A threonine on a helix near the N-terminus lay in the middle of the site on the tail completion protein gp17 from Moraxella, offering a hydroxyl group amid largely nonpolar neighbours. The binder was a nanobody, numbered here sequentially along its chain. All structures and binding effects were predicted by computation, and none was measured.

The target sequence, possibly one domain of the protein, was MDSYALMYPILSTLVDKRAYVDYVPEQPTGKLIAPPYIVYREIDAIADNVLDEFLGVEYVRVQVDVYHKTHLECRKLSNQVIAVMLSSIKYCEFISRQRLYDPDTKFARYSMDFQFSTTVA

The starting nanobody was EVKLVESGGGLVQPGGSLRLSCAASGSTSGILLMGWYRQTPGKQRDLVADILTSGYIKYGDSVKGRFTISRDNTKNTVYLQMNSLKPEDTAVYYCYGSAGPRAEYWGQGTQVTVSS

The predicted pose of the binder on its target:
Amino acid sequence: MDSYALMYPILSTLVDKRAYVDYVPEQPTGKLIAPPYIVYREIDAIADNVLDEFLGVEYVRVQVDVYHKTHLECRKLSNQVIAVMLSSIKYCEFISRQRLYDPDTKFARYSMDFQFSTTVA
Amino acid sequence: EVKLVESGGGLVQPGGSLRLSCAASGSTSGILLMGWYRQTPGKQRDLVADILTSGYIKYGDSVKGRFTISRDNTKNTVYLQMNSLKPEDTAVYYCYGSAGPRAEYWGQGTQVTVSS
Repeated sequence: MDSYALMYPILSTLVDKRAYVDYVPEQPTGKLIAPPYIVYREIDAIADNVLDEFLGVEYVRVQVDVYHKTHLECRKLSNQVIAVMLSSIKYCEFISRQRLYDPDTKFARYSMDFQFSTTVA
Repeated sequence: EVKLVESGGGLVQPGGSLRLSCAASGSTSGILLMGWYRQTPGKQRDLVADILTSGYIKYGDSVKGRFTISRDNTKNTVYLQMNSLKPEDTAVYYCYGSAGPRAEYWGQGTQVTVSS
């Protein structure tokens, strides 16, 4: 199963479908998309060296960034992301969460890394 | 392709109850999110409730405490139990499903009318 197809329905419910792959889409007005929103991406995909072609399993590492107007709301949204990712994706591991300041938007931001396995088609 | 078919709409008096059902058929694997939106004439569709296969649920503020969403994952069917209905709940109710950012599906809608 494609990791982006898997993550979109899980994340979209938290942000009224404002979940974006890789980057925030450019608006025709040139204005910033209003928070809250989520940007997520696959960082890498690592075949298990012990597995070779035996199981057809791949570990994907993904980054999920949440944006909100305030730190408190952004922290709350990040907690919801952790909860839905762990409950919705089998063998999902939460790796880290980092608070970031985004000088371009000035929104509160948390960046989270997760790892989970998928079956390679 | 995926097809969503709603049932259970109708006319009900204020304070009454209705139960909506929506069955997904076709290539239904990967529909992780299912739910209900509603629309009154001239307005955008508003979220009523949605539910992930994991059981995570979100309700719209106006229905919280009165409506209950549930899901049977083996039947790819989502249900909406609507209690304490008000005239403001009158709308066309649409089933929604998502299997990804380019795989979103809508039912044809079922009318719910709350009137004496």

In the starting model, that threonine, the target's Thr13, was hydrogen-bonded to the binder's Asp50 and flanked by the binder's Leu33 and Tyr56. Each mutant was built on the best design so far, the incumbent, and compared with it.

The first mutant changed Lys58 to Asn in CDR2, where the lysine formed a salt bridge with the target's Asp16. The swap was predicted to be about neutral, and the starting design stayed the incumbent. Asn58 made a hydrogen bond to the backbone of the target's Thr13, which may have compensated for the lost charge pair.

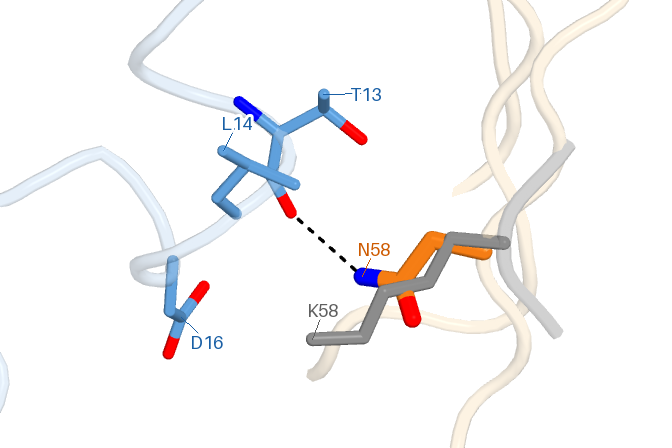
Lys58 to Asn near the target's Thr13, Leu14 and Asp16, with the old side chain gray, the new one orange and target residues blue. In every panel, a dashed line is a polar contact in that particular model; the text follows the consensus of the predictions, so the two can differ.

In CDR3, Ser98 only grazed the target's Tyr8 and Pro9. With Ser98 to Tyr, predicted binding was far weaker, and the swap was dropped. The mutant could not be placed reliably on the target. A light contact need not mean much free space, and the aromatic ring was probably too large for the gap beside the helix.

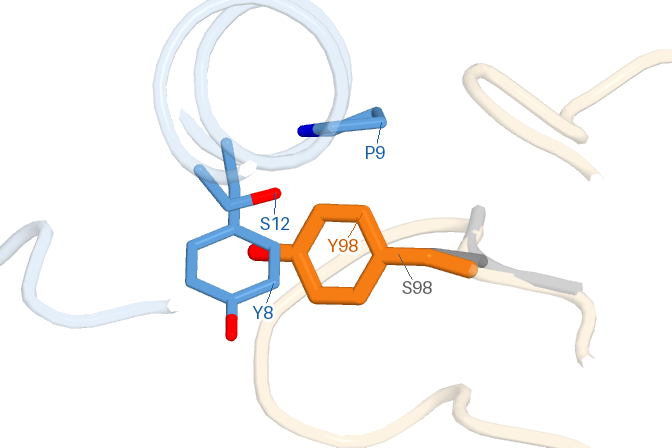
Ser98 to Tyr, overlaid on the earlier pose, with the target's Tyr8, Pro9 and Ser12.

Tyr56 to Ile in CDR2 came together with Tyr96 to Val in CDR3. Tyr56 had covered the target's Thr13, Leu14 and Val84, while Tyr96 lay against its Lys17. The pair was expected to hurt greatly and was discarded. No dependable complex emerged. Short, branched side chains may have failed to replace the broad faces of the rings, though the loss could not be assigned to either swap.

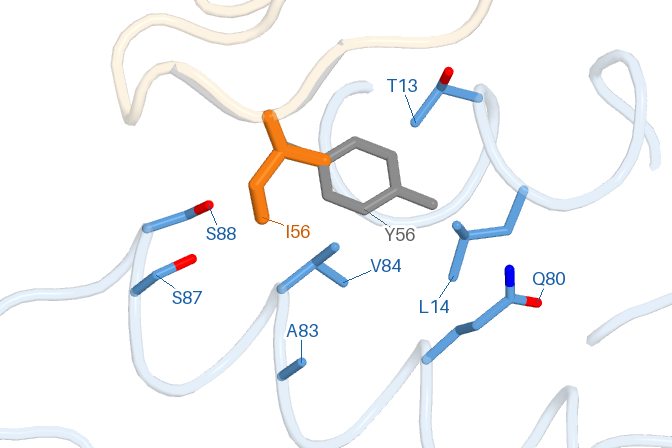
Tyr56 to Ile, overlaid on the earlier pose, with target residues including Thr13, Leu14, Gln80 and Val84.

Ser54 to Arg altered a CDR2 residue that nestled against the target's Ser87 and Ser88 and hydrogen-bonded to the latter. Predicted affinity decreased sharply, so the serine stayed. The binding geometry became uncertain. A long, charged arginine would plausibly struggle to fit where a small hydroxyl had made a close polar contact.

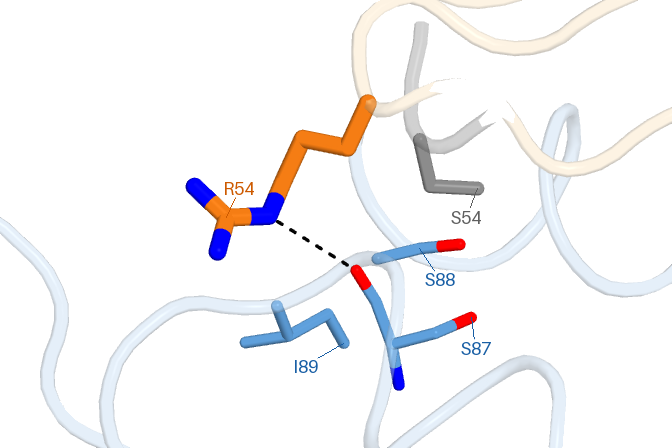
Ser54 to Arg beside the target's Ser87, Ser88 and Ile89.

Another mutant carried Lys58 to Ser, replacing the binder's salt-bridge partner for the target's Asp16. This was predicted to be strongly deleterious and was set aside, with no trustworthy pose to inspect. Losing the charge seemed an incomplete explanation, since asparagine had been tolerated. Serine was perhaps too short to reach either Asp16 or the backbone of Thr13.

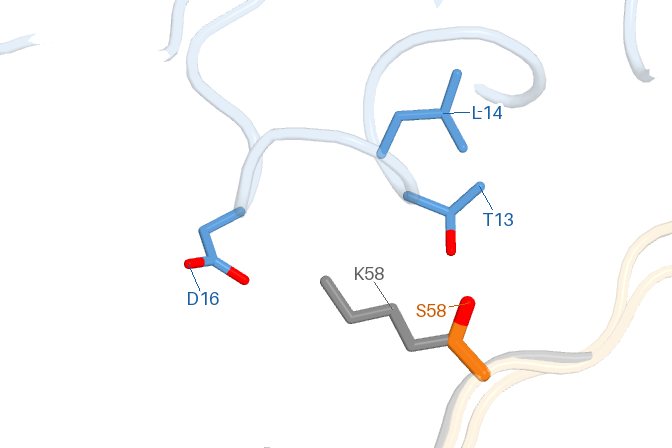
Lys58 to Ser, overlaid on the earlier pose, with the target's Thr13, Leu14 and Asp16.

Ser98 to Asn revisited the CDR3 position that brushed the target's Tyr8 and Pro9. Predicted binding was stronger, and this mutant became the incumbent. Asn98 now rested firmly against both residues. Its compact amide appeared to fill a space that serine had left partly empty and that tyrosine may have overfilled.

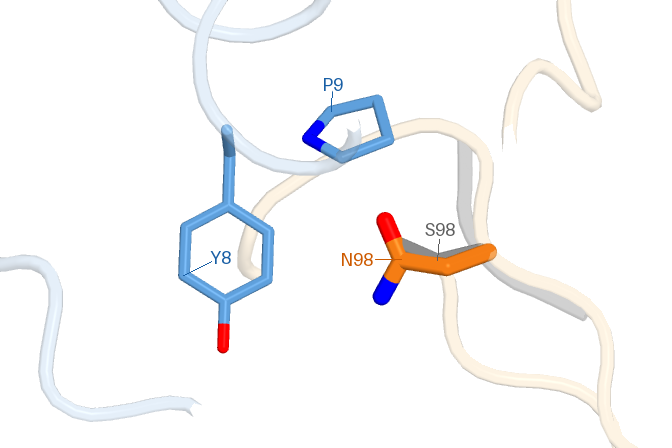
Ser98 to Asn beside the target's Tyr8 and Pro9.

Nearby in CDR3, Gly100 made only glancing contact with the target's Ala5, Tyr8 and Pro9. Changing Gly100 to Leu was expected to hurt badly, and the incumbent was retained. The model no longer settled on a credible arrangement. Leucine may have crowded the helix, or the loop may have needed a backbone shape that glycine adopts more easily than other residues.

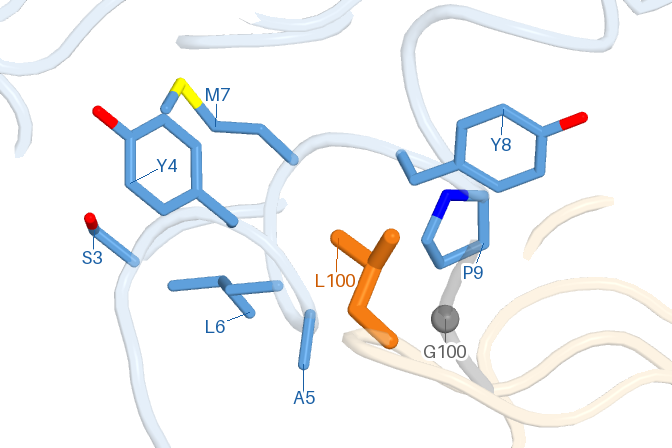
Gly100 to Leu, overlaid on the earlier pose, with target residues Ser3 through Pro9.

Ile31 to Val in CDR1 was combined with Lys58 to Asn. Ile31 had no consistent contact with the target, and in this incumbent Lys58 merely skimmed the target's Thr13 and Leu14, without its earlier salt bridge. Predicted affinity increased, and both swaps joined Asn98 in a new incumbent. Val31 also made no lasting contact, while Asn58 again hydrogen-bonded to the Thr13 backbone. That bond might have been worth more with no salt bridge to give up, but an indirect effect of Val31 on its loop was also possible. Neither swap could be credited alone.

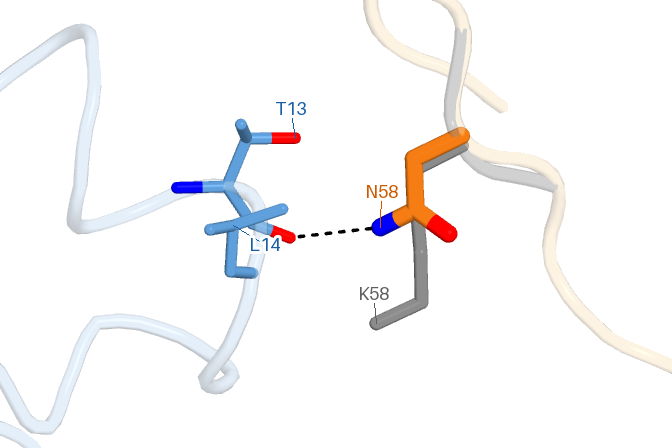
Lys58 to Asn beside the target's Thr13 and Leu14.

Leu52 to Met changed a CDR2 side chain seated among the target's Ile10, Thr13 and Val84. The result was much weaker predicted binding, and leucine was kept. The mutant's position on the target was poorly defined. Methionine is also hydrophobic, but it is unbranched and more flexible, which suggested that this patch between helices was sensitive to shape.

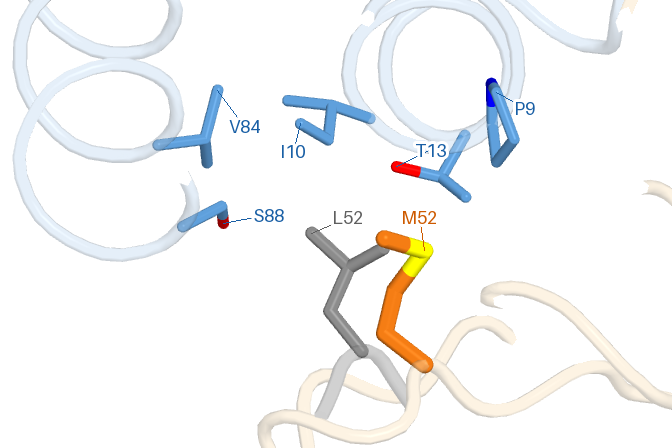
Leu52 to Met with the target's Pro9, Ile10, Thr13, Val84 and Ser88.

Ser29 to Lys and Leu33 to Tyr were made together in CDR1. Ser29 had been in faint contact with the target's Met1, and Leu33 had pressed against its Pro9 and Thr13. The combination was predicted to be highly deleterious and was not carried forward. It gave no convincing complex. Crowding by a tyrosine at the centre of the interface was a reasonable guess, although the added lysine could not be excluded as a cause.

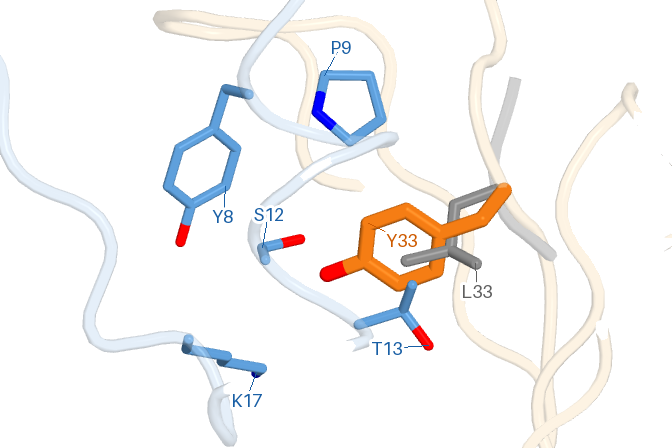
Leu33 to Tyr, overlaid on the earlier pose, with the target's Tyr8, Pro9, Ser12, Thr13 and Lys17.

Asp50 to His replaced the CDR2 carboxylate that hydrogen-bonded to the target's Thr13. Predicted affinity decreased, plainly though not drastically, and the incumbent stood. His50 still leaned on Thr13, but the hydrogen bond was gone. Elsewhere, the binder's Tyr37 gained a hydrogen bond to the target's Asp16, and the binder's Leu47 came against that same aspartate. These additions apparently did not make up for the lost polar pairing at the centre.

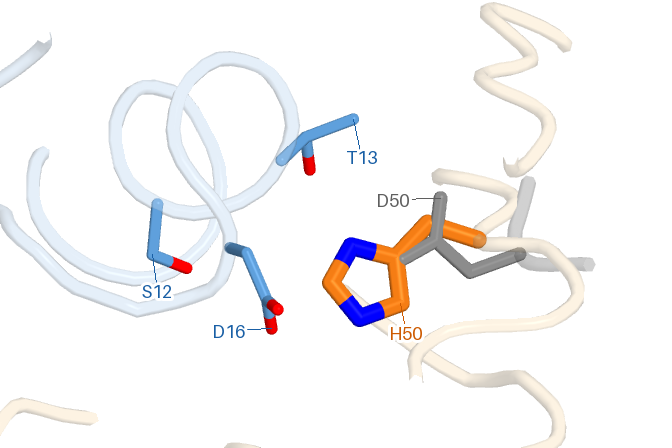
Asp50 to His beside the target's Ser12, Thr13 and Asp16.

A CDR3 mutant paired Tyr96 to Glu with Pro101 to Trp. Tyr96 had lain along the target's Lys17, and Pro101 against its Tyr8. Predicted binding fell far below the incumbent's, and neither swap was adopted. No reliable pose showed whether the glutamate could pair with Lys17. Removing the tyrosine ring or trading a rigid proline for a bulky tryptophan could each have unsettled the loop.

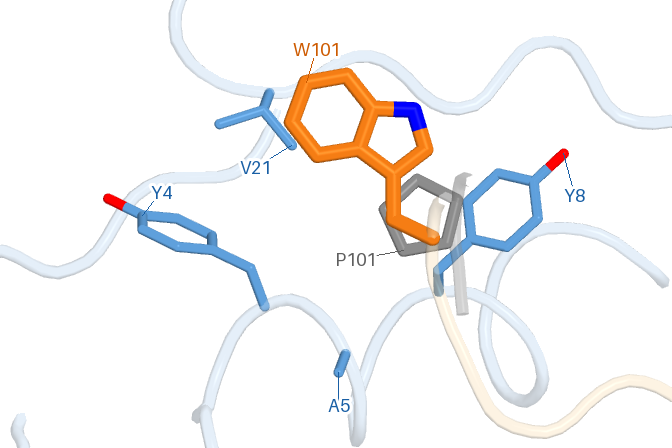
Pro101 to Trp with the target's Tyr4, Ala5, Tyr8 and Val21.

Tyr96 to Thr was then tried with Gly100 to Ser, altering the binder's contact with the target's Lys17 and its slight brush with Ala5, Tyr8 and Pro9. These swaps were expected to hurt severely and were dropped. The docking was again uncertain. Every mutant lacking Tyr96 had fared poorly, but each carried another swap, so the importance of that ring remained an inference.

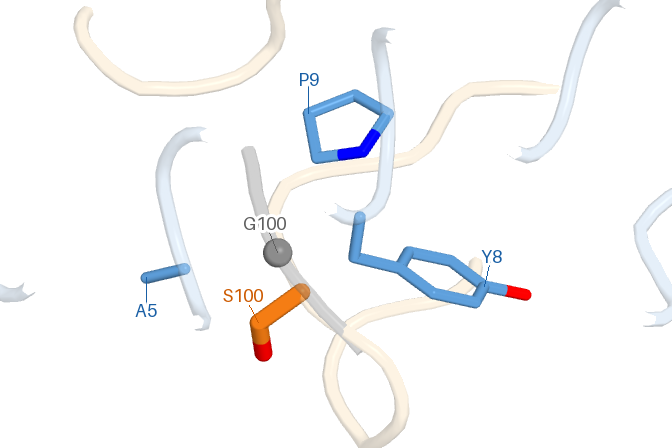
Gly100 to Ser beside the target's Ala5, Tyr8 and Pro9.

Leu52 to Phe put an aromatic ring where leucine met the target's Ile10, Thr13 and Val84. A large decrease in predicted affinity left the incumbent in place. The mutant found no well-defined seat on the target. The flat, larger ring probably matched this patch poorly, consistent with the shape preference suggested by methionine.

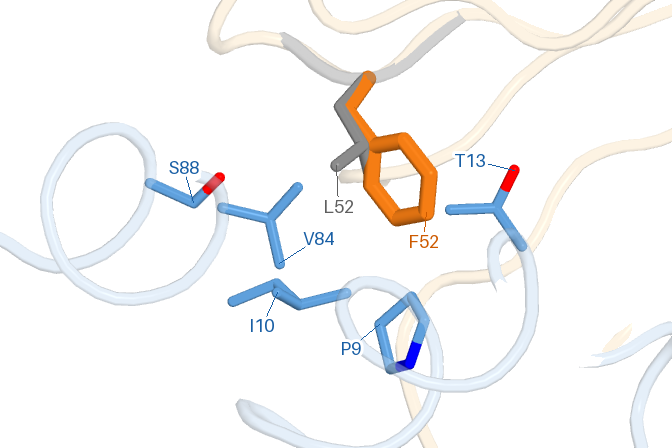
Leu52 to Phe, overlaid on the earlier pose, with the target's Pro9, Ile10, Thr13, Val84 and Ser88.

Gly100 to Tyr added a side chain at the CDR3 position that skirted the target's Ala5, Tyr8 and Pro9. It was predicted to be very deleterious and was rejected. The modelled complex was too uncertain for its contacts to be read. As with leucine here, a lack of room or a strained loop backbone could have been responsible.

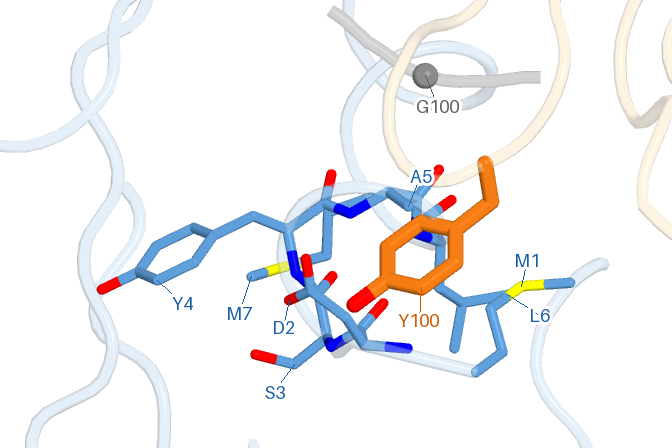
Gly100 to Tyr, overlaid on the earlier pose, with target residues Met1 through Met7.

Leu52 to Met reappeared alongside Gly100 to Ala. The leucine had been tucked against the target's Ile10, Thr13 and Val84, and the glycine had just reached its Ala5, Tyr8 and Pro9. Predicted binding was much weaker, with no secure pose, and the incumbent remained. Because the methionine swap had done similarly on its own, this mutant said little about whether alanine could fit at position 100.

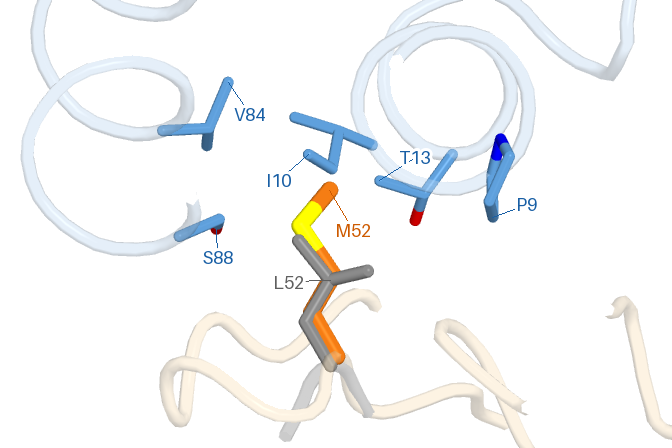
Leu52 to Met, overlaid on the earlier pose, with the target's Pro9, Ile10, Thr13, Val84 and Ser88.

Leu52 to Val shortened the side chain facing the target's Ile10, Thr13 and Val84. This swap was expected to hurt a great deal and was not kept. No believable placement resulted. Valine probably fell short of the patch. With methionine and phenylalanine also disfavored, the position seemed to need both the length and the branching of leucine.

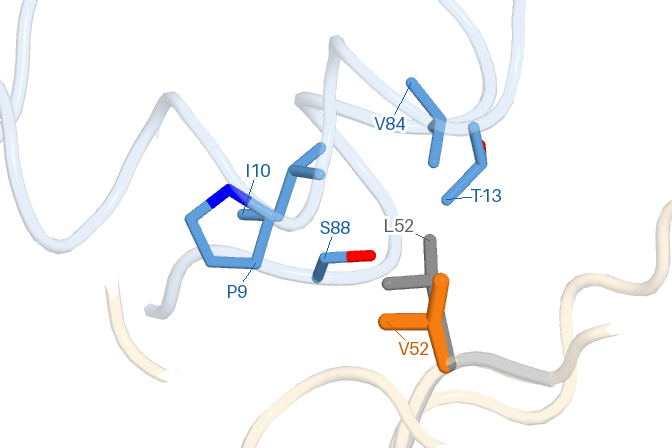
Leu52 to Val with the target's Pro9, Ile10, Thr13, Val84 and Ser88.

The best design overall carried Ile31 to Val, Lys58 to Asn and Ser98 to Asn. Its predicted binding was far stronger than that of the starting nanobody, and its interface was modelled with confidence.

Its sequence was EVKLVESGGGLVQPGGSLRLSCAASGSTSGVLLMGWYRQTPGKQRDLVADILTSGYINYGDSVKGRFTISRDNTKNTVYLQMNSLKPEDTAVYYCYGNAGPRAEYWGQGTQVTVSS

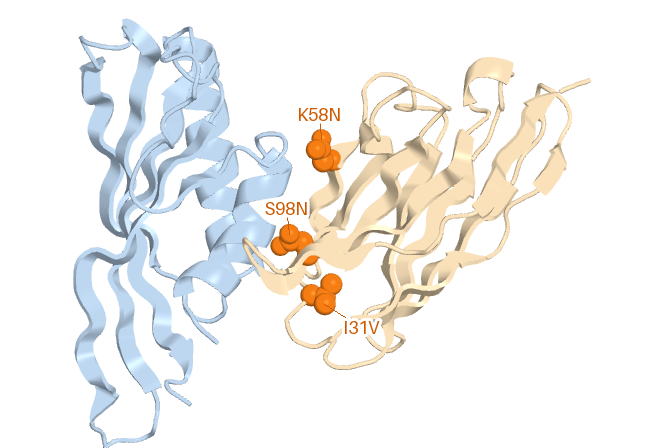
The whole final complex, with the target pale blue, the binder pale orange and the side chains that differ from the start as orange spheres.

Taken together, the predictions favored a close nonpolar fit around the target's Pro9, Ile10, Thr13, Leu14 and Val84, supplied by the binder's Leu32, Leu33, Leu52 and Tyr56. The evidence was clearest at position 52, where leucine was preferred to every hydrophobic alternative tried. Compact polar groups suited the surrounding positions: Asp50 bonded to Thr13, Asn58 to its backbone and Ser54 to the target's Ser88. In the final model, the Tyr56 hydroxyl also reached the target's Gln80.

Against the target's Tyr8 and Pro9, the predictions favored a medium-sized asparagine at binder position 98 and glycine at 100, with Pro101 resting on Tyr8. The target's Lys17 was met by the binder's Tyr37 and Tyr96 and by a salt bridge from Glu104, although none of these was tested alone. The predictions argued against bulky side chains at 54, 98 and 100, histidine at 50, serine at 58 and, less certainly, giving up Leu33, Tyr56, Tyr96 or Pro101.